# Reading a minibinder's interface, mutant by mutant

Let's start with a helical minibinder of 63 residues, which the modelling cannot place reliably on its target, an ATP-binding protein from Brachybacterium. Every structure and effect we discuss is predicted, and real binding may differ.

Here is the target, possibly a single domain of that protein: MPPTLFLTVGLPGTGKTTAARRIEAEHGALRLTKDEWMKALYGSENPEQASDVIEGRLVGIALRALELGTSVVLDFGLWGKDERSSLRRAAADRGAEVVMLFCDVDPAEQRRRLGRRLAEEPHTTWPISEAELASWADIFQRPSEEEVDGSEPIPAPPTGFADWGAWRADRWPPAIR

And here is the starting binder: MRIPQEEAEELAQEVFDIAQREGMTLHEAFKLVIEKLYEMGRASYNVIKKVQKLVQELFEANA

This is the structural model for those sequences.
């Protein structure tokens, strides 16, 4: 049986890590939860510049695990479609299967809350609290049903990148500075 | 993925320019800038949060 790359996808507080722990236990998959690594290395400081490097280190571990025949869970959030597409490409190149675990929150409810507030407060209104800054839902590129079930062909990388490997190298730098 | 400070500042100013020009909220204009970053393959949580902080700073400076 080929190994599987499990991807948890979703906003904070949607049960991603609970799902990742379940997959680890049920499938014998190596679980790579970014927040645990960040907390262990940086405690309460959590420097933003380091998070991209840590993600890249964990991606490296994940891809090597697949090459060794071990299933793995990447538990980051994976809010960008390019991140997910690059990983689907990397897994396919290694003969691994991909299972996407989309931990969803009702998108219509999220959009209604944001849309109502913005319509009632004109363009000169900017949220002051962190809860009212551009919501995580606005940053998060929701996967389509076809992306989640794997029926969507893996798209080409964005213009300016020769292949998905080049994209991953840019997105996840090898070191801080 | 990183973005130079000067470019992030230009994107933050672009949010204000779009909002004024198109008559939309700053939030709506910021979403367009996020979409632009994704189309260029340059979007990440950290890049988007950096631009968001700069928009907040500009808003507070102009209040």
């Amino acid at each position: 049986m080929p190994p599987t790359l499990f991807l948890t996808v979703g906003l904070p507080g949607t049960g991603k890590t609970t799902a990742a722990r379940r997959i680890e236990a049920e499938h014998g998959a190596l679980r790579l939860t970014k927040d645990e690594w960040m907390k262990a290395l940086y405690g309460s400081e959590n420097p933003e510049q380091a998070s991209d490097v840590i993600e890249g280190r964990l991606v490296g571990i994940a891809l090597r695990a697949l090459e060794l025949g071990t299933s793995v869970v990447l538990d980051f959030g994976l809010w960008g479609k390019d991140e997910r597409s690059s990983l689907r490409r990397a897994a396919a190149d290694r003969g691994a299967e991909v299972v996407m675990l989309f931990c969803d929150v009702d998108p219509a409810e999220q959009r209604r809350r944001l849309g109502r507030r913005l319509a009632e407060e004109p363009h000169t209104t900017w949220p002051i609290s962190e809860a009212e800054l551009a919501s995580w839902a606005d940053i998060f590129q929701r996967p389509s049903e076809e992306e989640v079930d794997g029926s969507e062909p893996i798209p080409a990388p964005p213009t300016g990148f020769a292949d998905w490997g080049a994209w991953r190298a840019d997105r996840w730098p090898p070191a801080i500075r | 993925m990183r973005i130079p400070q000067e470019e992030a500042e230009e994107l933050a100013q672009e949010v204000f320019d779009i909002a004024q020009r198109e008559g939309m909220t700053l939030h709506e204009a910021f979403k367009l800038v996020i979409e632009k970053l994704y189309e260029m393959g340059r979007a990440s949580y950290n890049v988007i949060k950096k631009v968001q902080k700069l928009v907040q700073e500009l808003f507070e400076a102009n209040a």

Mutations are always in the binder. We compare each mutant with the parent sequence, meaning the best design so far.

## 1. His27Lys

We begin in the second helix with His27Lys, and the predicted call is weaker binding than the parent sequence. A mostly neutral ring becomes a flexible, positive chain. Neither version docks convincingly, so we have no contacts to explain the drop.

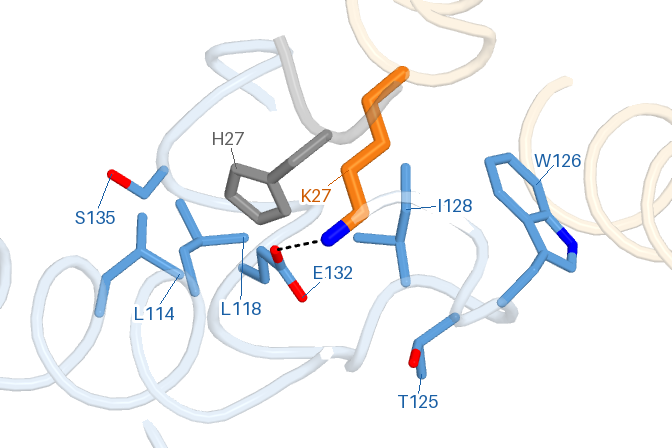
His27Lys, with the old side chain gray, the new one orange and target residues, including Trp126, Glu132 and Ser135, blue. Only one of the repeated predictions is pictured each time, with dashes for its possible hydrogen bonds; the description keeps to bonds found in a majority of the models.

## 2. Lys31Val and Asn46Arg

As a result of Lys31Val and Asn46Arg, predicted affinity decreases. The second helix loses a positive charge and the third gains one. Placement remains uncertain, and we cannot separate the two effects.

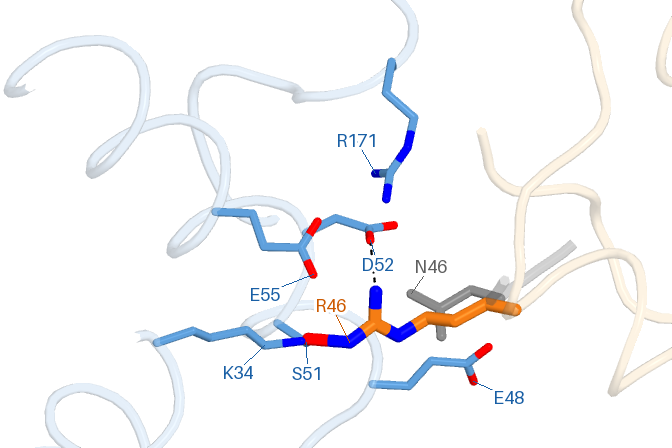
Asn46Arg, with the target's Glu48, Asp52 and Glu55.

## 3. Ser44Glu and Asn46Tyr

For this binder, Ser44Glu with Asn46Tyr is expected to be roughly binding-neutral. We add an acid to the loop before the third helix and an aromatic ring to that helix, still without a dependable docking. The parent sequence stays.

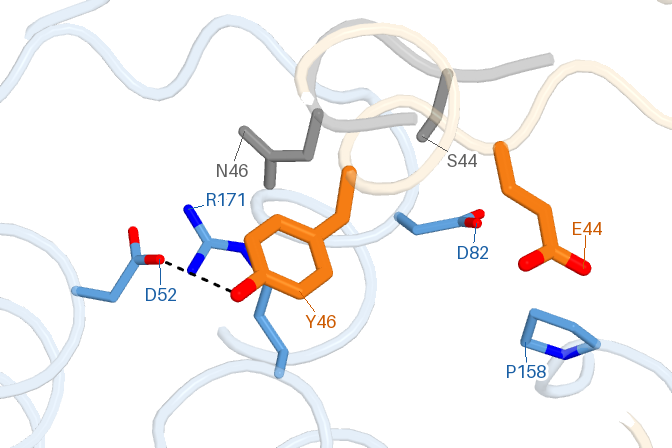
Ser44Glu and Asn46Tyr, with the old binder laid onto the new pose and the target's Asp52, Asp82, Pro158 and Arg171.

## 4. Tyr38Leu and Gln56Val

The mutant carrying Tyr38Leu and Gln56Val is modelled as a weaker binder than the parent sequence. The second and third helices each trade a hydrogen-bonding side chain for a smaller, greasy one. With no trustworthy interface, the cause is open.

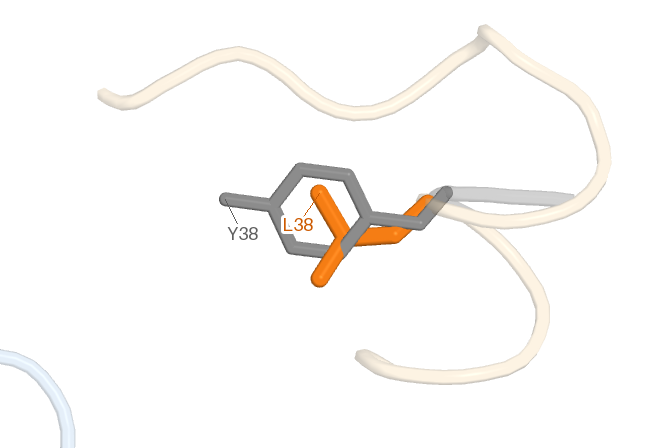
Tyr38Leu, with the old binder laid onto the new pose and no target residue near enough to draw.

## 5. Ile34Tyr

Next comes Ile34Tyr, and the computed verdict is detrimental. A branched hydrocarbon in the second helix becomes a larger ring with a hydroxyl. The binder still finds no definite site, so we can't say why.

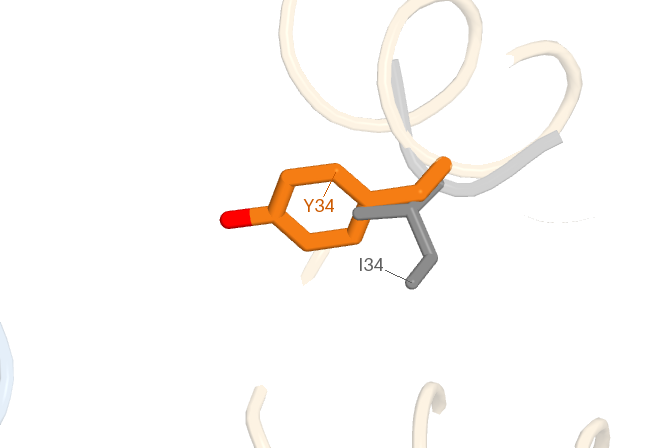
Ile34Tyr, with the old binder laid onto the new pose and no target residue in drawing range.

## 6. Asn46Ala

With Asn46Ala, the predicted call is weakened binding. Alanine generally suits a helix better than asparagine does, but this change to the third helix brings no settled docking, and no contact accounts for the loss.

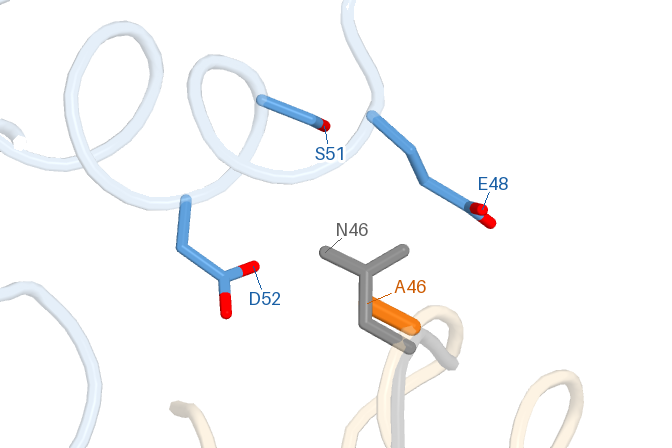
Asn46Ala, with the target's Glu48, Ser51 and Asp52.

## 7. Ala43Gly

As a result of Ala43Gly, predicted affinity increases greatly. We now have a credible complex, although Gly43, in the loop between the second and third helices, makes no lasting contact with the target. Glycine permits backbone angles that alanine disfavors, so perhaps the loop can now present its neighbors properly.

Look at those neighbors. The binder's Tyr38 rests against the target's Gly80 and Gln141 and hydrogen-bonds to the backbone of Ile139. The binder's Tyr45 lies against the target's Trp79 and Ile139. This mutant becomes the parent sequence.

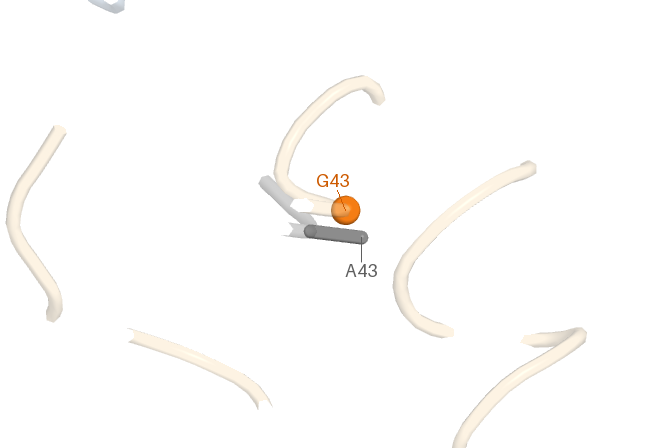
Ala43Gly, with no target residue close enough to draw.

## 8. Tyr38Arg and Tyr45Phe

Together, Tyr38Arg and Tyr45Phe are predicted to hinder binding severely. Both tyrosines were touching the target, and the mutant no longer docks reliably. Position 38 swaps its ring for a charge while position 45 loses only a hydroxyl, but this pair cannot tell us which matters.

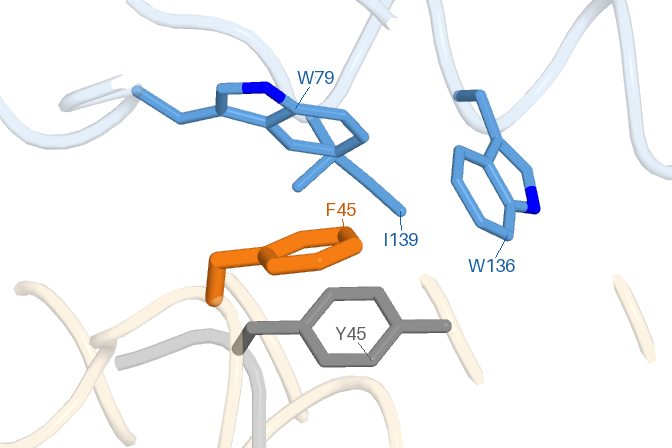
Tyr45Phe, with the target's Trp79, Trp136 and Ile139.

## 9. Tyr38Arg

The Tyr38Arg mutant is expected to be a far weaker binder than the parent sequence. This mutation alone unsettles the complex, leaving the effect of Phe45 unknown. Arginine can donate hydrogen bonds, but its flexible, charged chain probably cannot replace a flat ring against the target's Gly80 and Gln141.

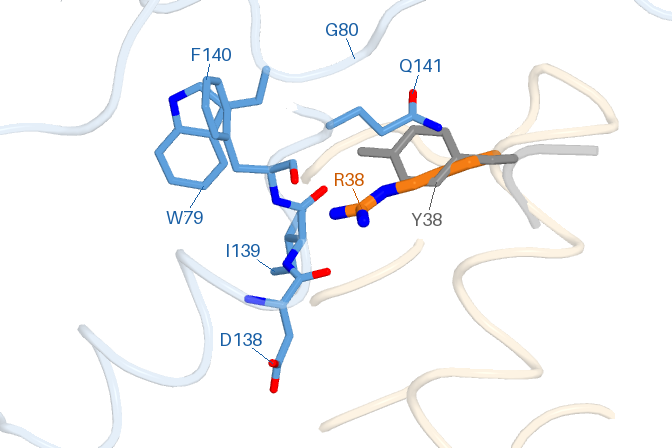
Tyr38Arg laid onto the earlier design's pose, with the target's Gly80, Ile139 and Gln141.

## 10. Tyr45Val

Now take Tyr45Val, where the modelled verdict is detrimental. In the third helix, valine still touches the target's Trp79 but loses Ile139. It is hydrophobic, as this patch is, yet apparently too short to span both residues.

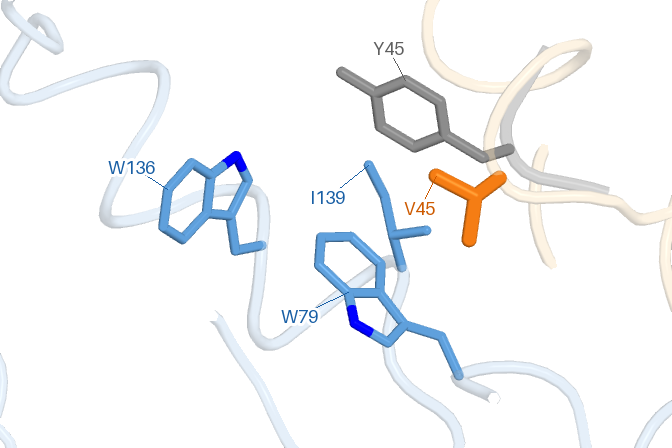
Tyr45Val, with the target's Trp79, Trp136 and Ile139.

## 11. Tyr45Ala

For Tyr45Ala, the predicted call is greatly weakened binding. Alanine also keeps only the target's Trp79, and this time the whole binder shifts. Its His27 meets the target's Ser135, and its Phe30 and Ile34 meet Ile139. Meanwhile its Met1 loses hydrogen bonds to the target's Asp52 and Arg171, along with contact with Trp167. Bulk at position 45 seems to help hold the binder in register.

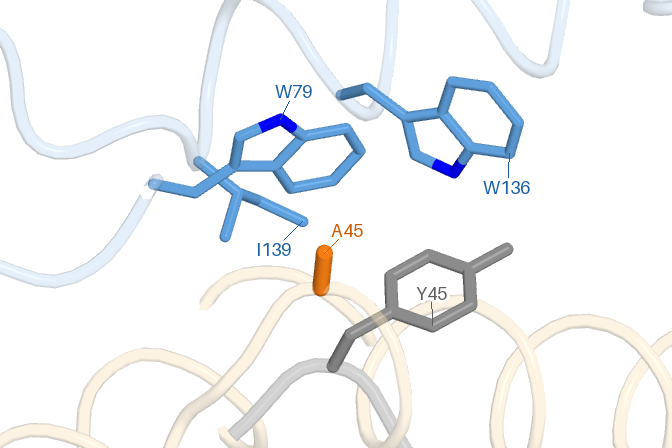
Tyr45Ala, with the target's Trp79, Trp136 and Ile139.

## 12. Lys31Asn and Tyr45Trp

As a result of Lys31Asn and Tyr45Trp, expected affinity falls sharply. In the parent sequence, Lys31 leans on the target's Asp138, and Tyr45 covers Trp79 and Ile139. The mutant has no dependable placement. Tryptophan may be too large, or the loss of lysine may hurt; we cannot assign the blame.

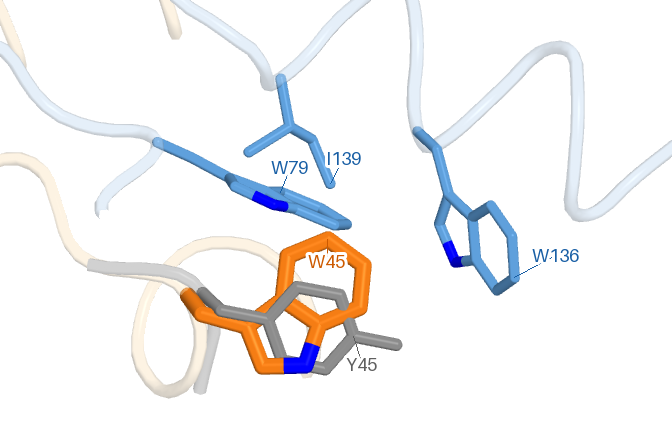
Tyr45Trp laid onto the earlier design's pose, with the target's Trp79, Trp136 and Ile139.

## 13. Arg2Ile and His27Asp

For this binder, Arg2Ile with His27Asp is predicted to help binding. Near the binder's amino terminus, Arg2 only grazed the target's Gln49, whereas Ile2 settles against Arg177. His27 touched and hydrogen-bonded to the target's Asp138. Asp27 has no regular partner, but the binder's Lys31 now forms a salt bridge with Asp138.

The new packing or the charge pairing could contribute, and neither mutation is isolated. Both join Gly43 in the parent sequence.

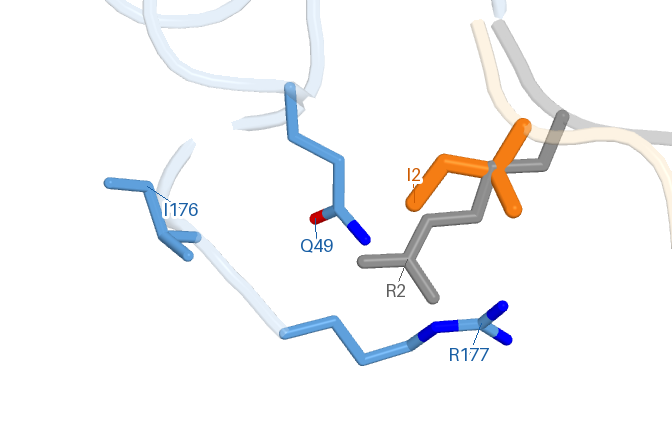
Arg2Ile, with the target's Gln49, Ile176 and Arg177.

## 14. Tyr38Phe

The Tyr38Phe mutant is computed to bind more weakly than the parent sequence. Without the hydroxyl, the ring keeps the target's Gln141 but loses Gly80 and the hydrogen bond to the Ile139 backbone. The binder's Ile34 also leaves the target's Asp138. That hydroxyl plausibly positions the ring and the helix around it.

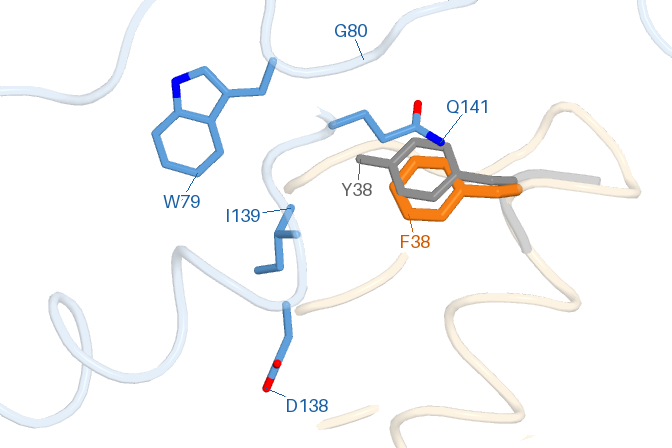
Tyr38Phe, with the target's Gly80, Asp138, Ile139 and Gln141.

## 15. Phe30Lys

We turn to Phe30Lys, and the predicted verdict is strongly beneficial. Neither side chain at this second-helix position engages the target consistently. Elsewhere, the binder's Ile34 gains contact with the target's Ile139 and its Lys49 hydrogen-bonds to Ser135, while the salt bridge from its Lys31 to Asp138 disappears.

The effect looks indirect: replacing the ring may let the helices seat differently. Notice that this gain comes despite losing a salt bridge. Lys30 goes into the parent sequence.

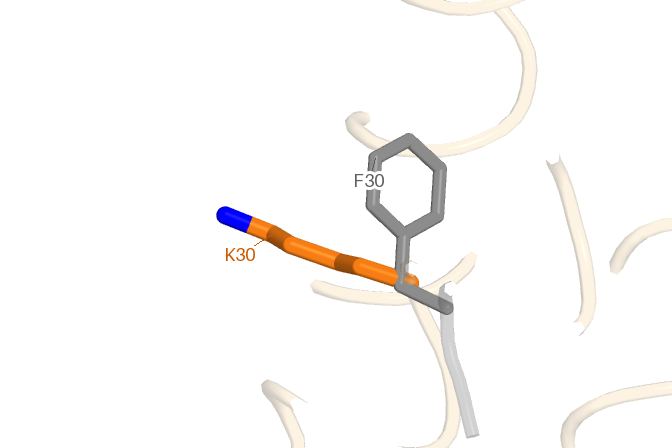
Phe30Lys, with no target residue near enough to draw.

## 16. Lys31Gly and Tyr38Leu

With Lys31Gly and Tyr38Leu, the modelled call is much weaker binding. Gly31 gives up lysine's contact with the target's Asp138, and glycine tends to destabilize helices. Leu38 keeps Gln141 but loses Gly80 and the hydrogen bond to Ile139. The binder's Ile2 picks up the target's Gln49, evidently without compensating. Either mutation, or both, could be responsible.

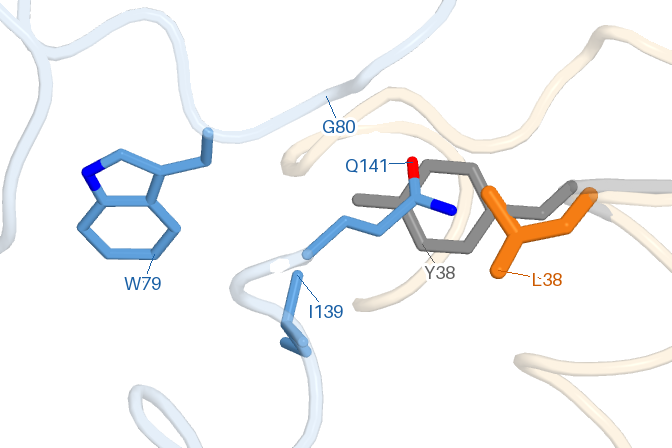
Tyr38Leu, with the target's Gly80, Ile139 and Gln141.

## 17. Gly41Leu

As a result of Gly41Leu, predicted affinity drops steeply. The backbone of Gly41, in the loop after the second helix, hydrogen-bonds to the target's Trp167. With leucine, the docking becomes uncertain. A side chain here may crowd the target or prevent the turn that presents this backbone.

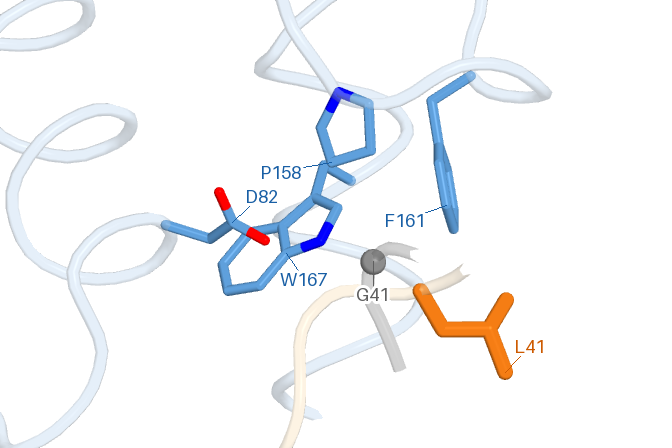
Gly41Leu laid onto the earlier design's pose, with the target's Asp82, Pro158, Phe161 and Trp167.

## 18. Tyr38Trp

For this binder, Tyr38Trp is expected to hinder binding. Tryptophan retains the target's Gly80 and Gln141 and the hydrogen bond to the Ile139 backbone, and adds packing against Ile139. The contacts don't explain the decline, though the larger ring may fit less comfortably.

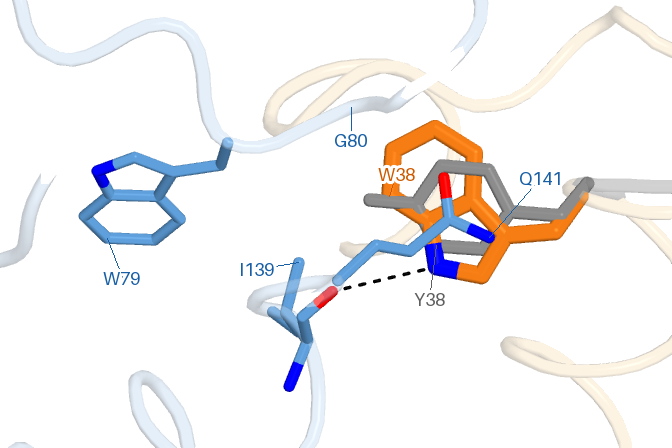
Tyr38Trp, with the target's Trp79, Gly80, Ile139 and Gln141.

## What this target wants

Our best design is mutant 15, carrying Arg2Ile, His27Asp, Phe30Lys and Ala43Gly. It docks confidently and is predicted to bind far better than the starting binder.

Here is its sequence: MIIPQEEAEELAQEVFDIAQREGMTLDEAKKLVIEKLYEMGRGSYNVIKKVQKLVQELFEANA

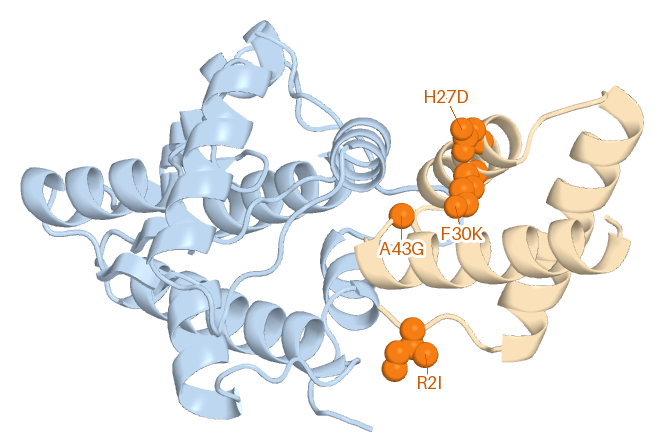
The final complex, with the target pale blue, the binder pale orange and side chains that differ from the start as orange spheres.

The predictions favor a binder that gathers around the target's Ile139. Binder position 38 does best with tyrosine, offering a ring to Gly80 and Gln141 and a hydroxyl to the Ile139 backbone. Position 45 favors tyrosine too, long enough to span Trp79 and Ile139. The binder's Ile34 and Ile48 add hydrophobic contact with Ile139, while its Lys31 lies against Asp138 and its Lys49 hydrogen-bonds to Ser135.

Another patch surrounds the target's Trp167, Asp170 and Arg171. The binder's Met1 lies across it, with backbone hydrogen bonds to Asp52 and Arg171. Its Gly41 bonds to Trp167, its Arg42 forms a salt bridge with Asp170, and its Ser44 touches Arg171. Of these binder residues, only Gly41 is tested alone.

The modelling also favors glycine at 43 and lysine at 30, the largest gains, though neither keeps a contact with the target. Ile2 and Asp27 are supported only as a pair. It argues against leucine at 41, short side chains at 45, and arginine, phenylalanine or tryptophan in place of Tyr38.